# Mutating a minibinder against a stress-response A/B barrel protein

The target was a stress-response A/B barrel domain-containing protein from an Actinomycetes bacterium.

Target sequence: MIRRIVLFKKKAEASKEEFQTAVEALAPLDKRIPDIASWWVSVNVGKDGLWDAALAADFKDASALAIYNDHPEHVAVATVIAGVSEFAVFDAEI

Starting minibinder sequence: MVLKATRAFMESEDGNKAALVVLIHYEDSNGNVYWWLAAYIYERDENGEVRYLDWESYEVSDDEEEALAEFEKQKEEAKAILEALQ

All structures and binding effects described here were predicted by computer, and none was measured in a laboratory.

## 1. F9D

In the starting design, the first reference, binder F9 on strand 1 lay against target E17, E18 and T21. With F9D, predicted binding was much weaker, and the mutation was dropped. The aspartate only grazed T21, and binder R7 lost its salt bridge to target E18. Trading a broad nonpolar ring for a negative charge beside two glutamates probably cost packing and added repulsion.

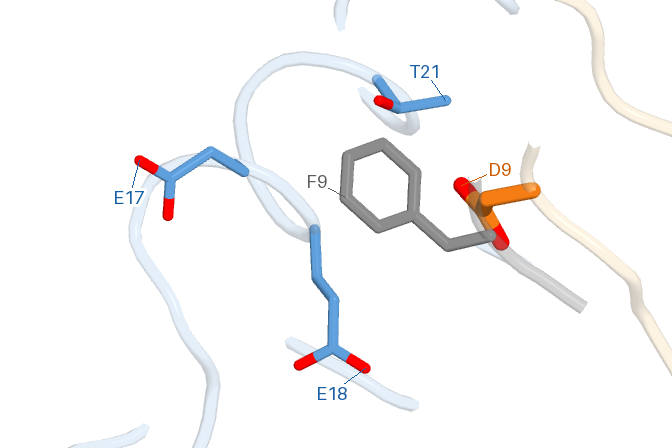
F9D beside target E17, E18 and T21, with the old side chain in gray, the new one in orange and target residues in blue. These views use one predicted model apiece and draw its polar contacts as dashes; the text follows the consensus of the predictions, so the two can differ.

## 2. R7K and V22Q

Binder R7 formed a salt bridge with target E18 and touched V80 and G83, while binder V22, on strand 2, rested on target A76 and V80. Together, R7K and V22Q were computed to be highly unfavorable and were discarded. The model could not place this binder reliably. Glutamine may have suited the nonpolar patch poorly, or lysine may have lacked arginine's reach; the effects could not be separated.

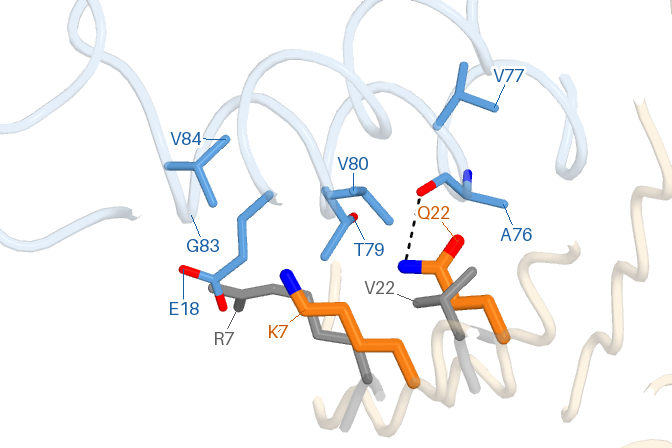
R7K and V22Q with target residues including E18, A76, V80 and G83.

## 3. A38V

Binder A38, on strand 3, only brushed target A76. The A38V design was predicted to bind more tightly and became the reference. Valine packed against target E73 and A76, so its extra methyl groups probably filled space that alanine had left open. The gain came despite some lost contacts along binder strand 1.

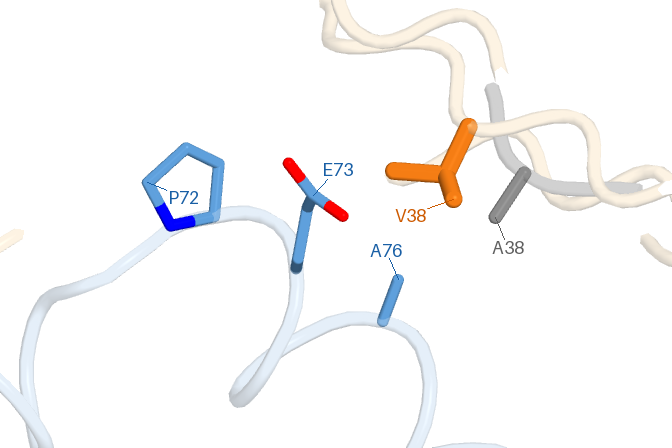
A38V near target P72, E73 and A76.

## 4. Y52K and W55P

On binder strand 4, Y52 touched target P28 and W55 touched target R32. Combining Y52K with W55P left predicted binding about the same, so the reference stayed. Lysine and proline each kept the old partner, while binder F9 and E11 regained contact with target E17. Large aromatic rings seemed dispensable here, although opposing effects could have cancelled.

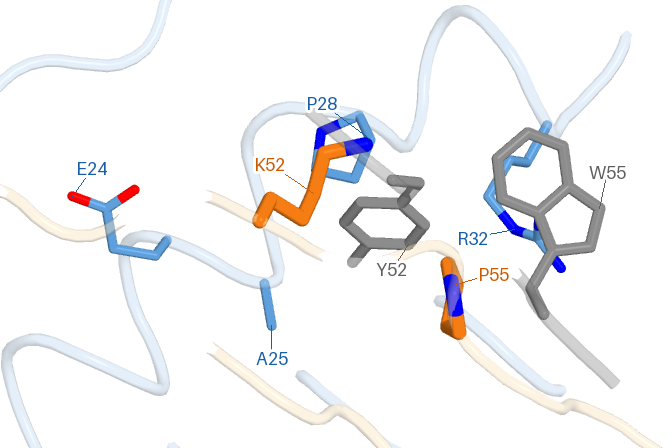
Y52K and W55P with target E24, A25, P28 and R32.

## 5. R7I and I24R

In the reference, binder R7 touched target V80, and binder I24, on strand 2, sat against target V75 and A76. The design carrying R7I and I24R was predicted to bind far more weakly and was set aside. No trustworthy binding arrangement emerged. Arginine at 24 would have pushed a long, charged group onto a nonpolar surface, but losing R7 could also have been responsible.

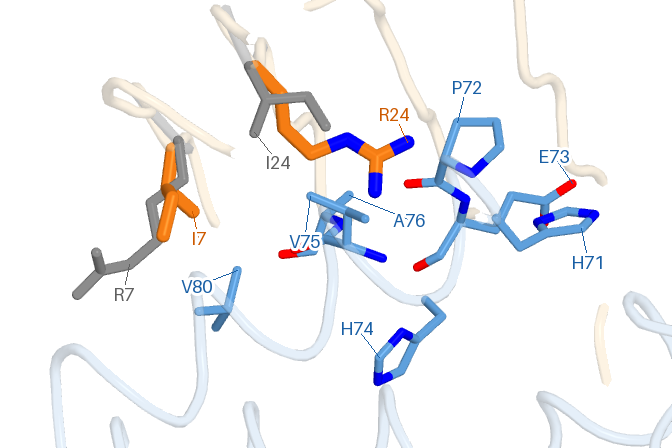
R7I and I24R, with the variant overlaid on the earlier design's pose, near target residues including V75, A76 and V80.

## 6. Y42V

Binder Y42, on strand 3, packed against target E24 and hydrogen-bonded to it. Predicted binding was stronger with Y42V, which joined A38V in the reference. Valine made only slight contact with target T21 and E24, but binder F9 and E11 now touched target E17, and binder A18 touched T21. Removing the bulky ring may have let neighboring residues settle closer, outweighing the lost hydrogen bond.

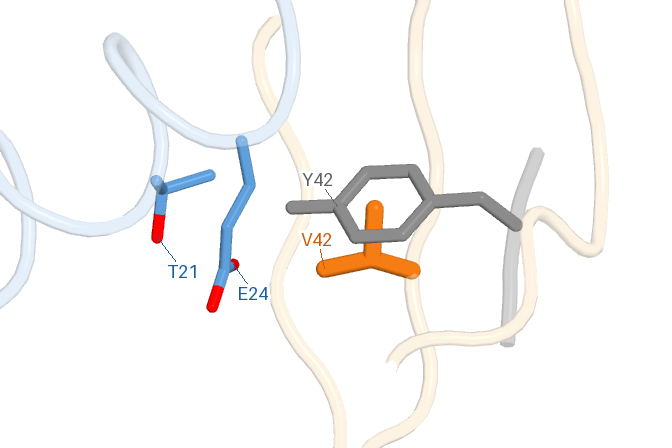
Y42V beside target T21 and E24.

## 7. Y40L and W55Y

Binder Y40, on strand 3, lay on target A25, and binder W55 lay against target P28 and R32. The pairing of Y40L and W55Y was computed to be favorable, and both were carried into the reference. Leucine kept the A25 contact. The new tyrosine retained tryptophan's partners, also packed on A25 and hydrogen-bonded to its backbone. The smaller leucine may have made room for this, but neither mutation was tested alone.

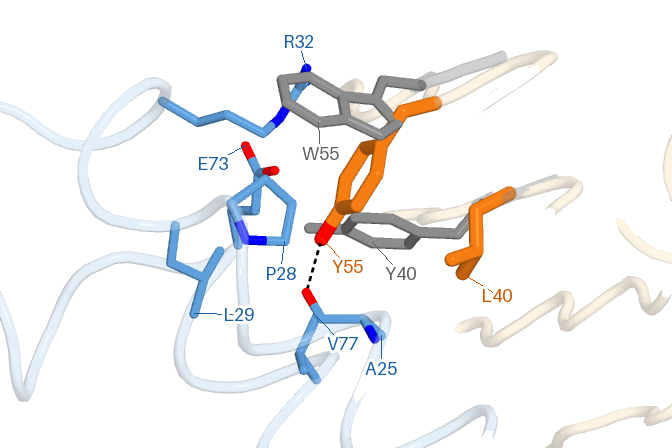
Y40L and W55Y with target residues including A25, P28 and R32.

## 8. F9I

Binder F9 covered target E17, E18 and T21. F9I made no appreciable difference to predicted binding and was not adopted. Isoleucine still packed on E18 and T21. Binder R7 lost its salt bridge to E18, while binder R44 gained one to E17. Taken with F9D, this suggested that the position needed nonpolar bulk more than an aromatic ring.

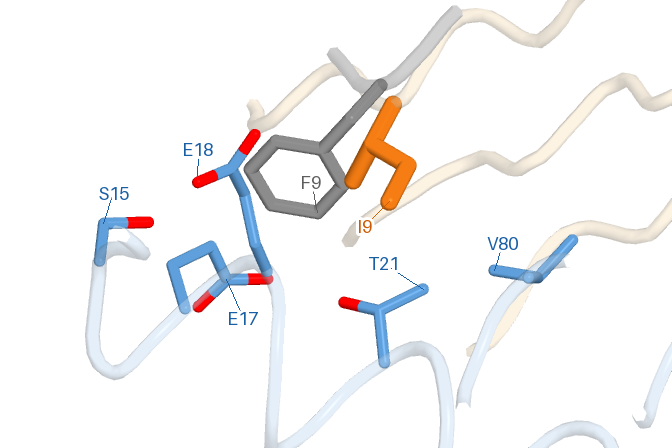
F9I among target residues including E17, E18 and T21.

## 9. M1G

Binder M1, at the start of strand 1, had no persistent contact with the target. The M1G design was predicted to bind about as tightly as the reference, which was retained. Glycine made no lasting contact either, as might be expected for a chain end outside the interface.

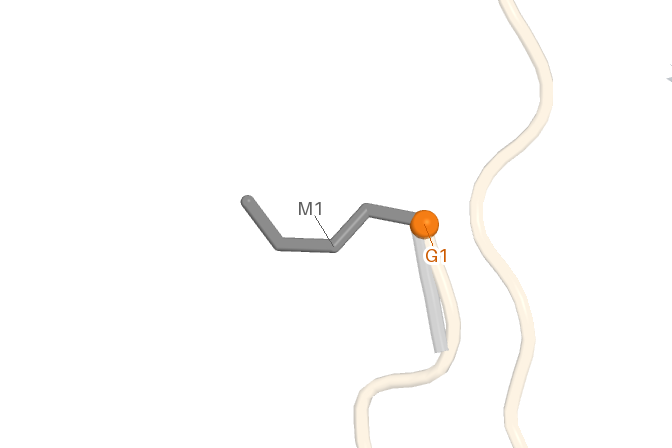
M1G, with no target residue near enough to be drawn.

## 10. E11N

Binder E11, on strand 1, touched target E17, placing two negative charges close together. E11N was computed to be roughly neutral and was not kept. Asparagine hardly reached E17. Any relief from repulsion may have been offset by lost packing, or the pairing may simply have mattered little.

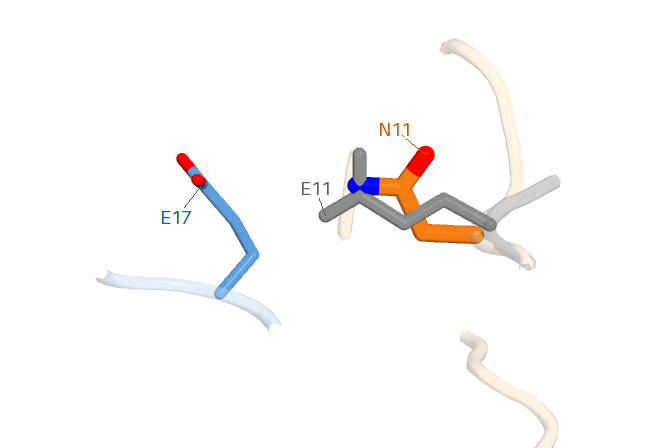
E11N beside target E17.

## 11. R44Q

Binder R44, on strand 3, packed on target Q20, hydrogen-bonded to T21 and formed a salt bridge with E24. After R44Q, predicted binding was weaker, so arginine stayed. Glutamine held no stable contact with the target. Being shorter and uncharged, it apparently could not replace arginine's links to this acidic helix.

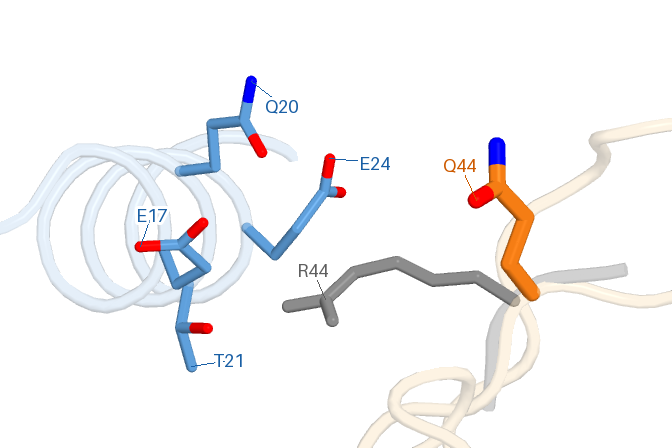
R44Q with target E17, Q20, T21 and E24.

## 12. V42L

Binder V42 made only glancing contact with target E24. With V42L, predicted binding was essentially unchanged, and valine remained. Leucine packed on E24, as did binder R44, but R44 lost contact with target Q20, and binder Y55 no longer packed on target A25. Gains and losses may have balanced, leaving either aliphatic residue a better fit than the original tyrosine.

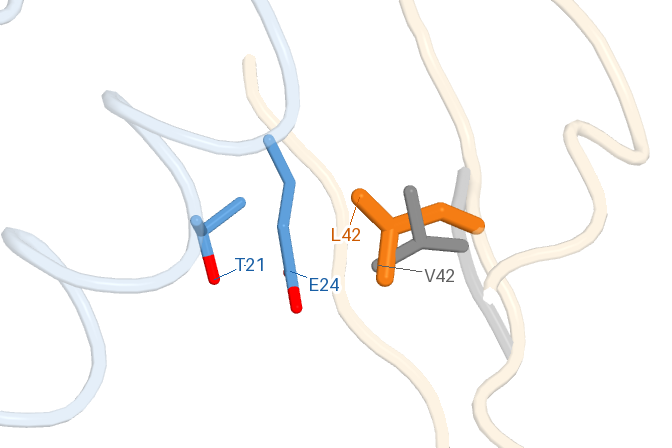
V42L beside target T21 and E24.

## 13. W36R and S57D

Binder W36, on strand 3, rested on target P72, and binder S57, on strand 4, touched and hydrogen-bonded to target E73. W36R with S57D was predicted to bind much more weakly, and neither was kept. The binder shifted on the target, leaving arginine skimming V75 and T79 and aspartate against A76. Losing the ring against proline, bringing a negative charge toward E73, or both could have displaced it.

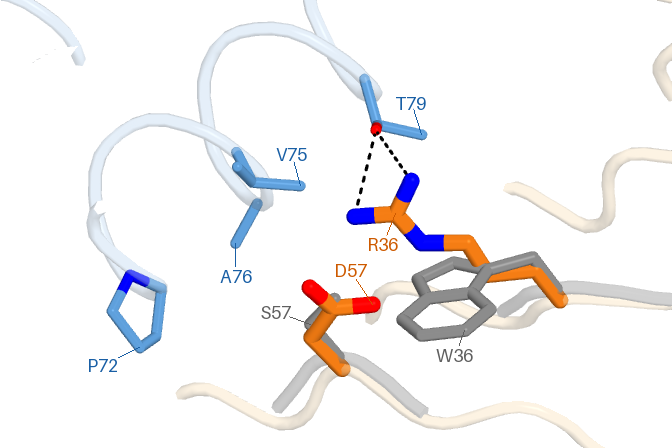
W36R and S57D near target P72, V75, A76 and T79, with the old binder overlaid on the new pose.

## 14. I24V

Binder I24 lay across target V75, A76 and T79. Shortening it through I24V had little effect on predicted binding, and the reference stood. Valine lost V75 but kept A76 and T79, while binder Y26 gained contact with target P72 and moved its hydrogen bond to the backbone of D70. A smaller branched, nonpolar side chain apparently covered enough of the patch.

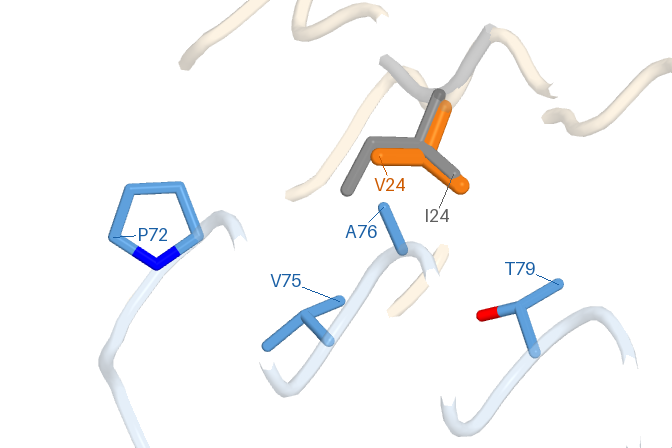
I24V with target P72, V75, A76 and T79.

## 15. V22L and L40T

Binder V22 sat against target A76 and V80, and binder L40 against target A25. Predicted binding was far weaker with V22L and L40T together, so both were dropped. Each new residue kept the same partners, and the contacts did not explain the loss. Leucine might have crowded a tight site, or threonine might have been too small and polar for its own.

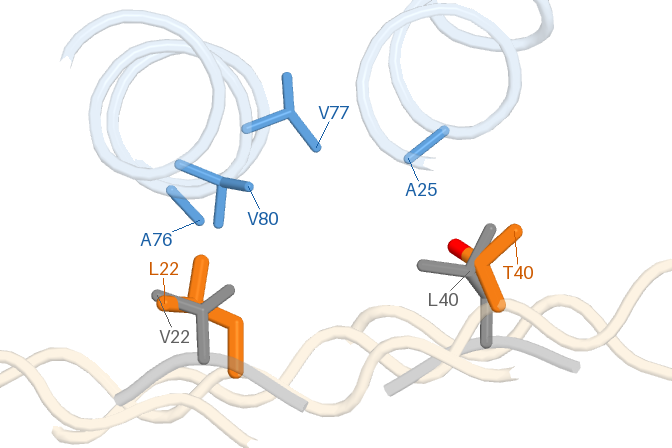
V22L and L40T with target A25, A76, V77 and V80.

## 16. S29I

Binder S29, in the loop after strand 2, hydrogen-bonded to target D70 through both its backbone and its side chain. S29I was computed to be unfavorable and was not retained. Isoleucine scarcely met D70, and the hydrogen bonds disappeared. It had no hydroxyl to offer, and its bulk may have held the backbone away.

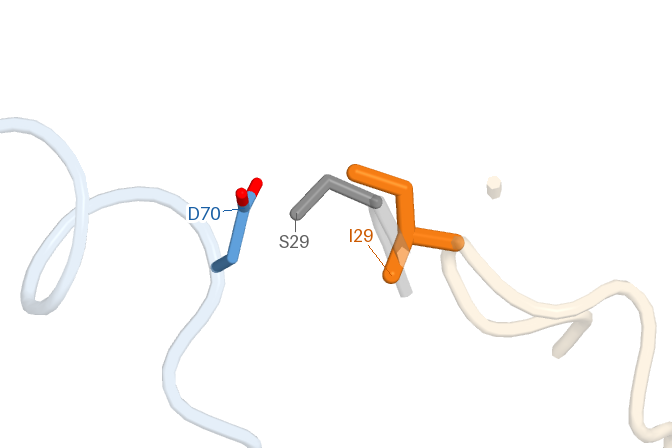
S29I beside target D70.

## The best design and what the target favored

The best overall was design 7, carrying A38V, Y40L, Y42V and W55Y. It was predicted to bind much more tightly than the starting design, with a confidently modelled interface.

Final sequence: MVLKATRAFMESEDGNKAALVVLIHYEDSNGNVYWWLVALIVERDENGEVRYLDYESYEVSDDEEEALAEFEKQKEEAKAILEALQ

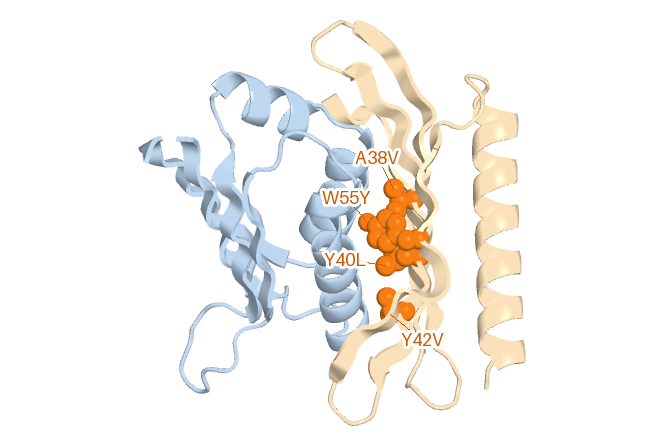
The final complex, with the target in pale blue, the binder in pale orange and side chains that differed from the start as orange spheres.

The predictions favored a binder sheet laid across the target's helices, with modestly sized nonpolar side chains at its center. Binder V22, I24 and V38 covered the patch formed by target V75, A76, T79 and V80; valine outperformed alanine at 38 and served as well as isoleucine at 24. Binder position 9 suited phenylalanine or isoleucine against target E18 and T21, and position 42 suited valine or leucine over tyrosine. Around target A25, binder L40 and Y55 were favored as a pair.

Around that center, the predictions favored polar partners for the target's acidic residues, most clearly a long, positive arginine at binder 44 for target E24 and a small, hydrogen-bonding serine at binder 29 for target D70. Binder R7, W36 and S57, facing target E18, P72 and E73 respectively, also seemed worth keeping, though they were changed only in combinations. Binder positions 1 and 11 tolerated the substitutions tried.

The predictions argued against a negative charge at binder 9 and against giving up the polar contacts at 29 and 44. With less certainty, because the mutations came in pairs, they also disfavored polar or charged groups on the central nonpolar patch, an acid facing target E73, and enlarging binder 22 while making 40 smaller and more polar.